# Nanobody variants against a Bifidobacterium TetR-family regulator

The target was a putative TetR-family transcriptional regulator from Bifidobacterium.

Target sequence: MNDSKIEAALDAAESDMQQAMKSSDVVALDRMISDDLVFTGVDGAAISKEDDLEAHRSGATHFERLDEVSRIVHASNGRNFTEVVADVATSEQGATRVARLKWHRDWEFIDGRWQVVKGSVALA

Starting nanobody, numbered sequentially along the chain: QLQLVESGGGLVQAGGSLRLSCTASGSTFSMGWFRQGPGKEREFVAVISRYGGTTYYVDSVKGRFTISRDNAKNTLYLQMNSLKSEDTAVYYCAAILNSLGIASYWGKGTRVTVSS

All structures and binding effects here were computed rather than measured, and they may be mistaken.

## Step 1: G52R

G52R, in the binder's CDR2, had no clear predicted effect. The glycine had made no stable contact, whereas the arginine lay against target E50 and hydrogen-bonded to the backbone of target D35. Binder T54 lost target S48, however, and binder S104 lost its hydrogen bond to target E92, so gains and losses may have cancelled. The starting design remained the parent.

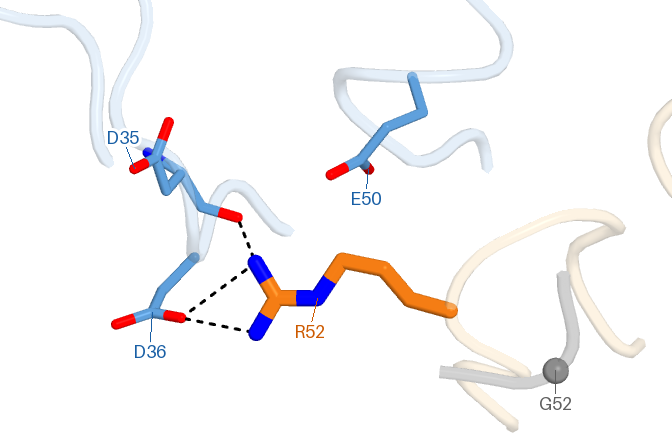
G52R near target D35, D36 and E50, with the old binder laid onto the new pose (old side chain gray, new one orange, target residues blue). In every panel, a dashed line is a polar contact in that particular model; some don't hold up in repeat predictions, and the text doesn't count them.

## Step 2: S99R

The predicted effect of S99R, in CDR3, was negative, and the mutation was dropped. The serine had rested against target D52, with a backbone hydrogen bond to target T61. With arginine the complex could not be modelled reliably, leaving the cause uncertain.

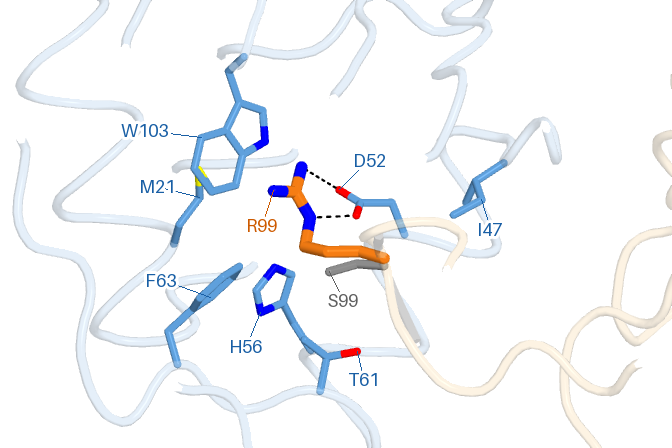
S99R with target M21, I47, D52, H56, T61, F63 and W103.

## Step 3: N98Q

One residue earlier in CDR3, N98Q was expected to reduce affinity and was not kept. The asparagine had only brushed target I47, A55, T61, E92 and R97. Glutamine carries the same amide on a longer arm, so space may have been limiting, but there was no dependable structure to confirm this.

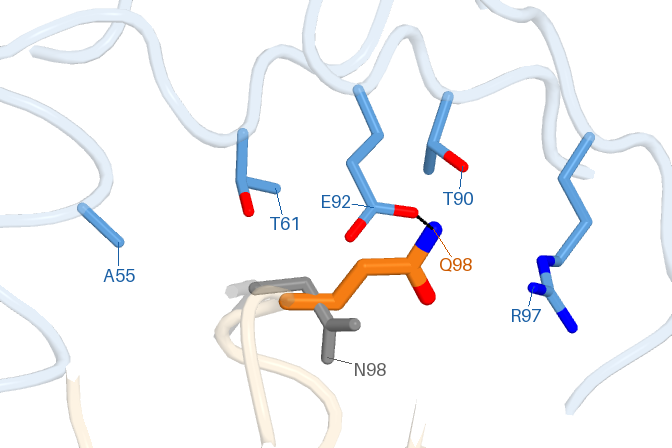
N98Q with target A55, T61, T90, E92 and R97.

## Step 4: I48V

I48V, at the start of CDR2, left predicted affinity essentially unchanged. The isoleucine had grazed target D51, and the shorter valine made no lasting contact. This side chain apparently contributed little to the interface, and the parent kept I48.

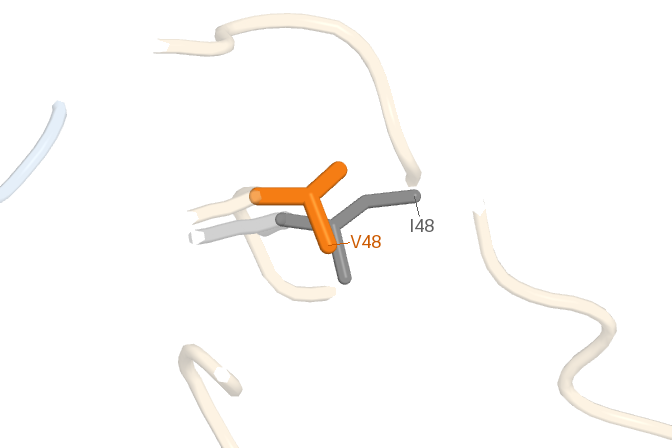
I48V, with no target residue close enough to be drawn.

## Step 5: S99M

With S99M, the modelled interface neither improved nor deteriorated. Methionine lay against target A55, H56, T61 and F63, but gave up the serine's contact with target D52 and the backbone hydrogen bond to T61. The broader packing seemed only to repay the lost polar interactions, and serine stayed.

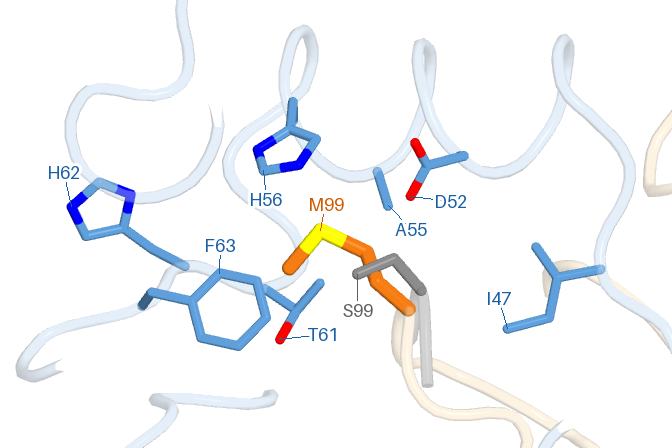
S99M with target I47, D52, A55, H56, T61, H62 and F63.

## Step 6: S30L

In CDR1, S30L had a strongly positive predicted effect, and this variant became the parent. The serine had touched and hydrogen-bonded to target D51, while leucine only skimmed target I47 and D51. Elsewhere, binder N98 settled against target T61 and binder S99 gained a hydrogen bond to target D52, although binder S49 lost its bond to target E50.

Leucine's own light contacts hardly explained so large a change. A nonpolar group near target I47 may have helped the neighbouring CDR3 seat more closely.

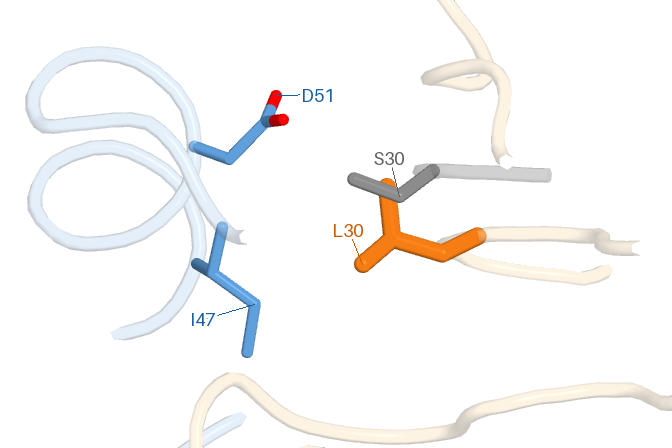
S30L with target I47 and D51.

## Step 7: S99Y

The modelled interface deteriorated sharply with S99Y, which was discarded. In the parent, the serine hydrogen-bonded to target D52 and T61; the tyrosine variant gave no trustworthy arrangement. Since methionine had been tolerated on the earlier parent, size alone seemed an incomplete explanation. The site may accept a flexible, neutral chain more readily than a rigid ring or a charged group.

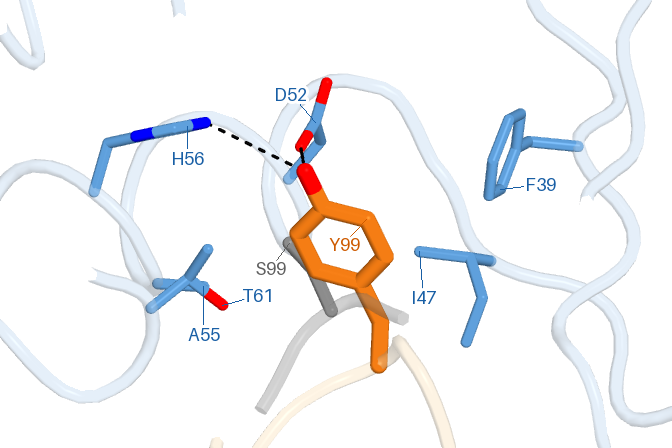
S99Y with target F39, I47, D52, A55, H56 and T61.

## Step 8: G101K

G101K, in CDR3, was expected to reduce affinity greatly, and the parent was retained. The glycine had formed a backbone-to-backbone hydrogen bond with target D43. Lysine instead made a salt bridge with D43, touched target G41 and hydrogen-bonded to the backbone of target A45.

The whole binder shifted. Its T54, I102 and Y105 gained contacts with target D51, L101 and R97, respectively, but its F44 left target G44 and A45, and its Y56 left target A46. Accommodating the charge probably cost more in aromatic packing than the salt bridge returned.

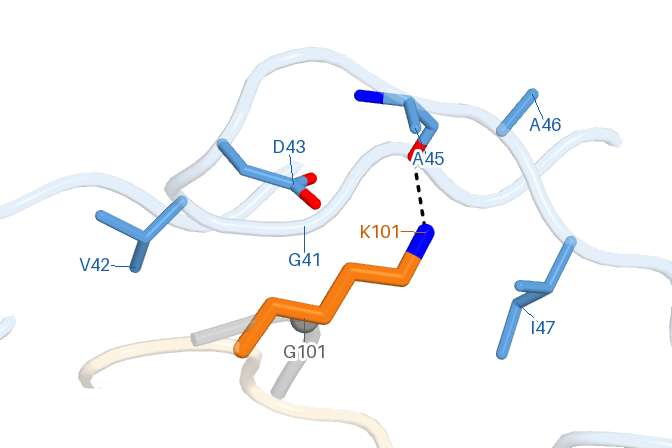
G101K with target G41, V42, D43, A45, A46 and I47.

## Step 9: L30W

Back in CDR1, L30W had a negative predicted effect, so leucine stayed. Tryptophan pressed against target D51 and A55, where leucine had made only glancing contacts. Binder F29 moved from target D51 to E54 and A60, binder Y56 lost target S48, and binder T54 gained a hydrogen bond to D51. The bulky indole may have pushed F29 out of a better position.

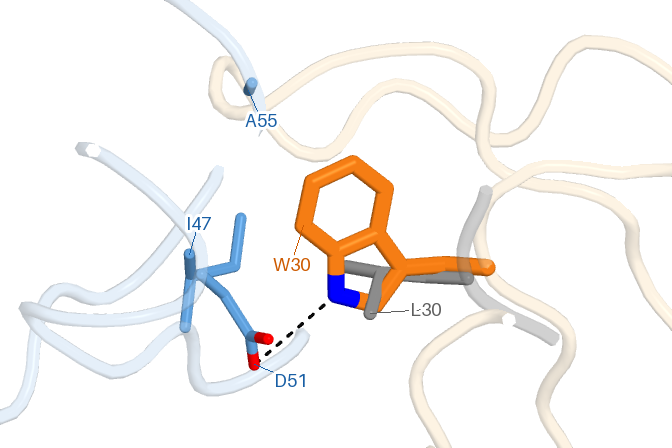
L30W with target I47, D51 and A55.

## Step 10: N98R

The predicted effect of N98R was strongly negative, and it was set aside. The parent's asparagine sat against target T61, but the arginine variant could not be placed with confidence. Together with the glutamine result, this suggested little room for longer side chains, even with the acidic target E92 nearby.

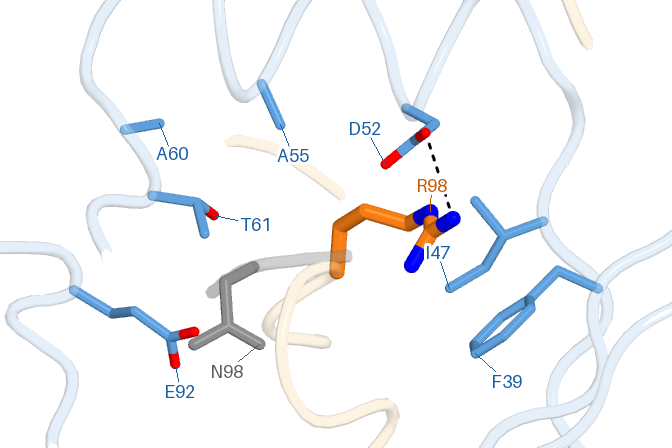
N98R with target F39, I47, D52, A55, A60, T61 and E92.

## Step 11: L100F

L100F, in the middle of CDR3, made the modelled interface deteriorate and was not carried forward. Leucine had nestled against target F63, L101 and W103, with a main-chain hydrogen bond to target V42. Phenylalanine kept that bond and the F63 and L101 contacts, but exchanged W103 for target T90 and R97. Binder N98 gained target E92, while binder S99 lost a hydrogen bond to target T61. The flat ring probably fitted this hydrophobic pocket less well than branched leucine.

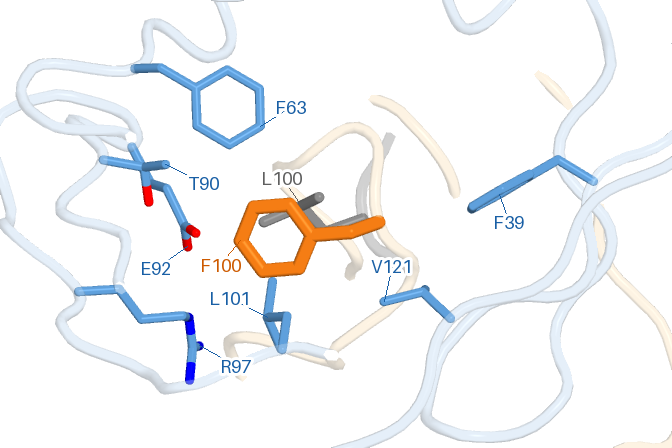
L100F with target F39, F63, T90, E92, R97, L101 and V121.

## Step 12: N98G

N98G was predicted to be roughly neutral, and the parent kept its asparagine. Firm contact with target T61 gave way to faint contacts with target A60, T61 and E92. Meanwhile, binder L97 gained a backbone hydrogen bond to target Q93, and binder L100 gained packing and a backbone hydrogen bond with E92. The loop appeared to cope better with losing this side chain than with lengthening it.

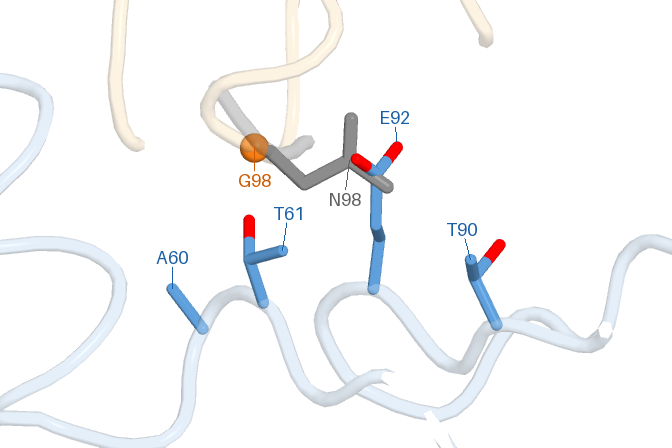
N98G with target A60, T61, T90 and E92.

## Step 13: G101S

A reduction in affinity was expected from G101S, so it was dropped. Serine preserved the glycine's main-chain bond with target D43 and added hydrogen bonds to the backbones of target V42 and D43. These contacts did not explain the loss, though burying a hydroxyl can cost more in lost hydration than its new bonds recover.

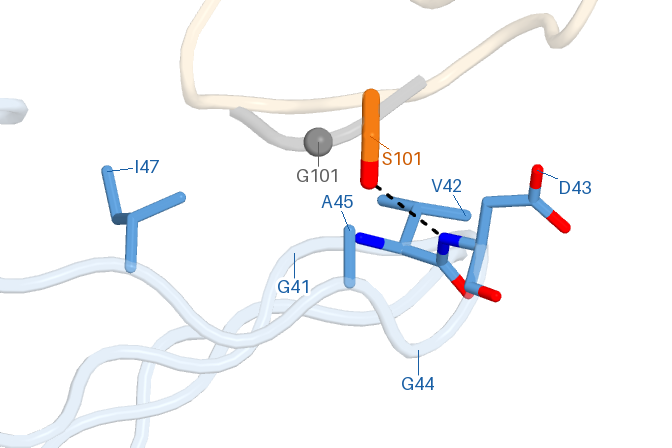
G101S with target G41, V42, D43, G44, A45 and I47.

## Step 14: F29W

For F29W, in CDR1, the predicted effect was negative, and phenylalanine was retained. Both rings lay against D51 and A55 on the target helix, so the larger one found no new partner. Binder S99 also lost a hydrogen bond to target T61, suggesting that the extra bulk disturbed CDR3.

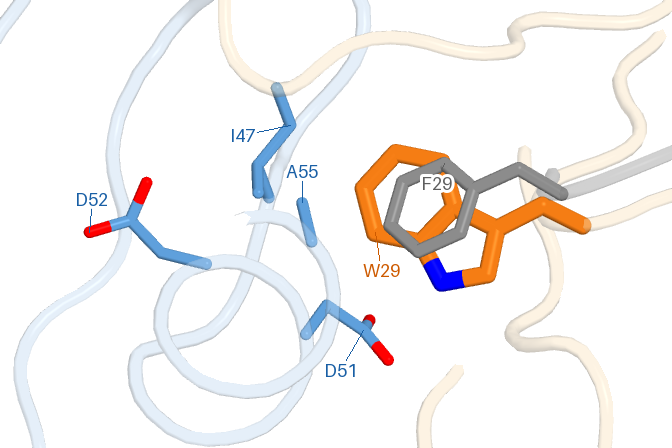
F29W with target I47, D51, D52 and A55.

## Step 15: L100N

L100N was expected to reduce affinity severely and was rejected. No reliable model of the complex emerged. Asparagine is close to leucine in size, but its polar amide would probably be a poor partner for target F63, L101 and W103, the hydrophobic residues that leucine had covered.

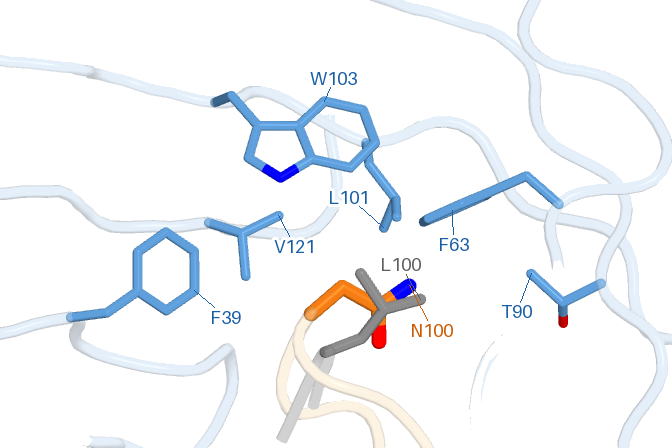
L100N with target F39, F63, T90, L101, W103 and V121.

## Step 16: G52R

G52R, now made on the parent carrying S30L, was expected to enhance affinity and was carried forward. Where glycine had offered no persistent contact, arginine lay along target E50 and formed a salt bridge with it. Binder R50 also gained a backbone hydrogen bond to target D51.

In step 1, the same mutation had formed no salt bridge and had cost contacts elsewhere. Its value apparently depended on how the rest of the binder was seated.

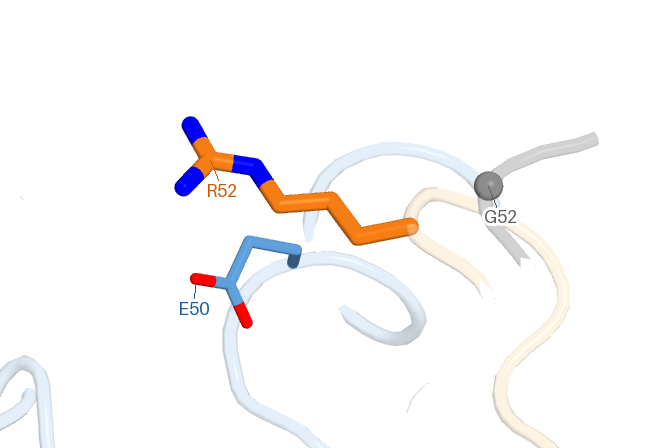
G52R with target E50.

## Step 17: R50K

Predicted affinity held about level with R50K, in CDR2, and the parent was unchanged. The arginine residue had made a backbone hydrogen bond to target D51, whereas lysine had no consistent partner. That bond therefore seemed dispensable, which pointed to the salt bridge as the likelier source of the previous gain.

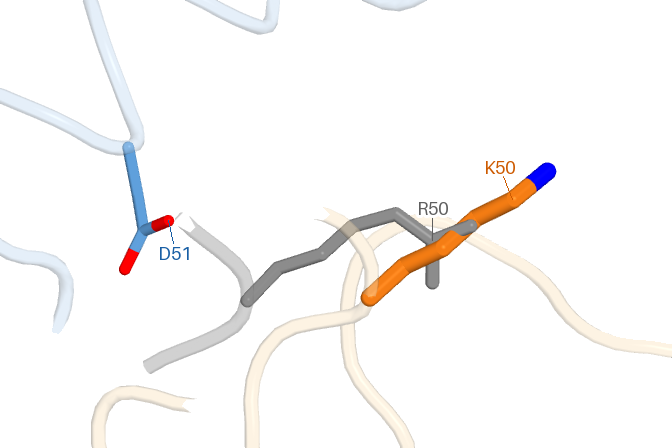
R50K with target D51.

## Step 18: G101L

The modelled interface improved with G101L, and the mutation was kept. The glycine's main-chain bond to target D43 disappeared, but leucine spread across F39, T40, G41 and I47 on the target's strands. Binder F29, L30 and Y56 all closed onto target I47 as well. In exchange, binder V47 lost target A46, binder Y56 lost target S48, and binder R50 lost its backbone bond to target D51.

A hydrophobic cluster around target I47 probably outweighed those losses. This reading also fitted the lysine and serine results: the position could take a side chain, but seemed to favor a nonpolar one.

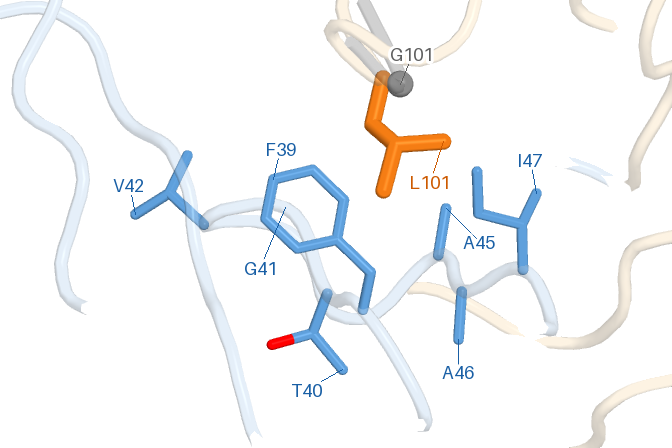
G101L with target F39, T40, G41, V42, A45, A46 and I47.

## The design with S30L, G52R and G101L

The best design of the series combined S30L, G52R and G101L. Its predicted binding was far better than that of the start, and its interface was modelled with confidence.

Final sequence: QLQLVESGGGLVQAGGSLRLSCTASGSTFLMGWFRQGPGKEREFVAVISRYRGTTYYVDSVKGRFTISRDNAKNTLYLQMNSLKSEDTAVYYCAAILNSLLIASYWGKGTRVTVSS

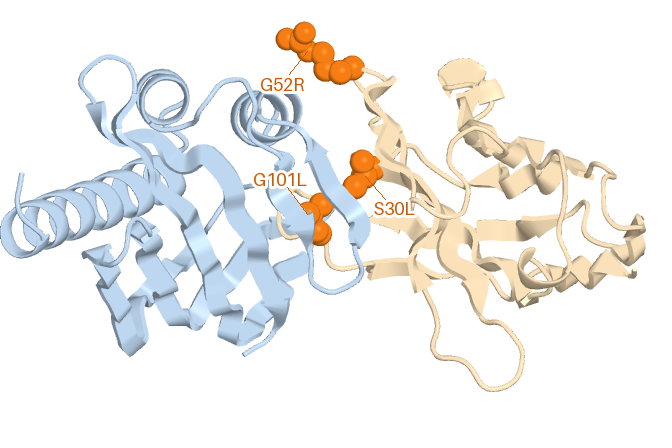
The whole final complex, with the target pale blue, the binder pale orange and the side chains that differ from the start as orange spheres.

## What this target wants from a binder

The predictions favored a hydrophobic centre built on leucines in CDR3. Binder L100 sat against target F63, T90 and L101, while binder L101 covered target F39 to G41 and joined binder F29, L30 and Y56 around target I47. In CDR1, phenylalanine at 29 and leucine at 30 were the preferred side chains. The framework aromatics F34 and F44, which were never varied, covered target D43 to A45.

Around that centre, the models favored well-placed polar groups. Binder S99 hydrogen-bonded to target D52 and T61, binder N98 to target E92, binder S49 and T54 to target D51, and binder S104 to target R97. Arginine at binder position 52 helped beside target E50 once S30L was present. On the parents tested, the binder tolerated valine at 48, lysine at 50, glycine at 98 and methionine at 99.

The predictions disfavored tryptophan at binder positions 29 and 30, longer side chains at 98, arginine or tyrosine at 99, phenylalanine or asparagine at 100, and polar or charged side chains at 101. Added hydrogen bonds or salt bridges did not reliably raise predicted affinity, and at the centre of this site the models preferred nonpolar side chains of moderate size.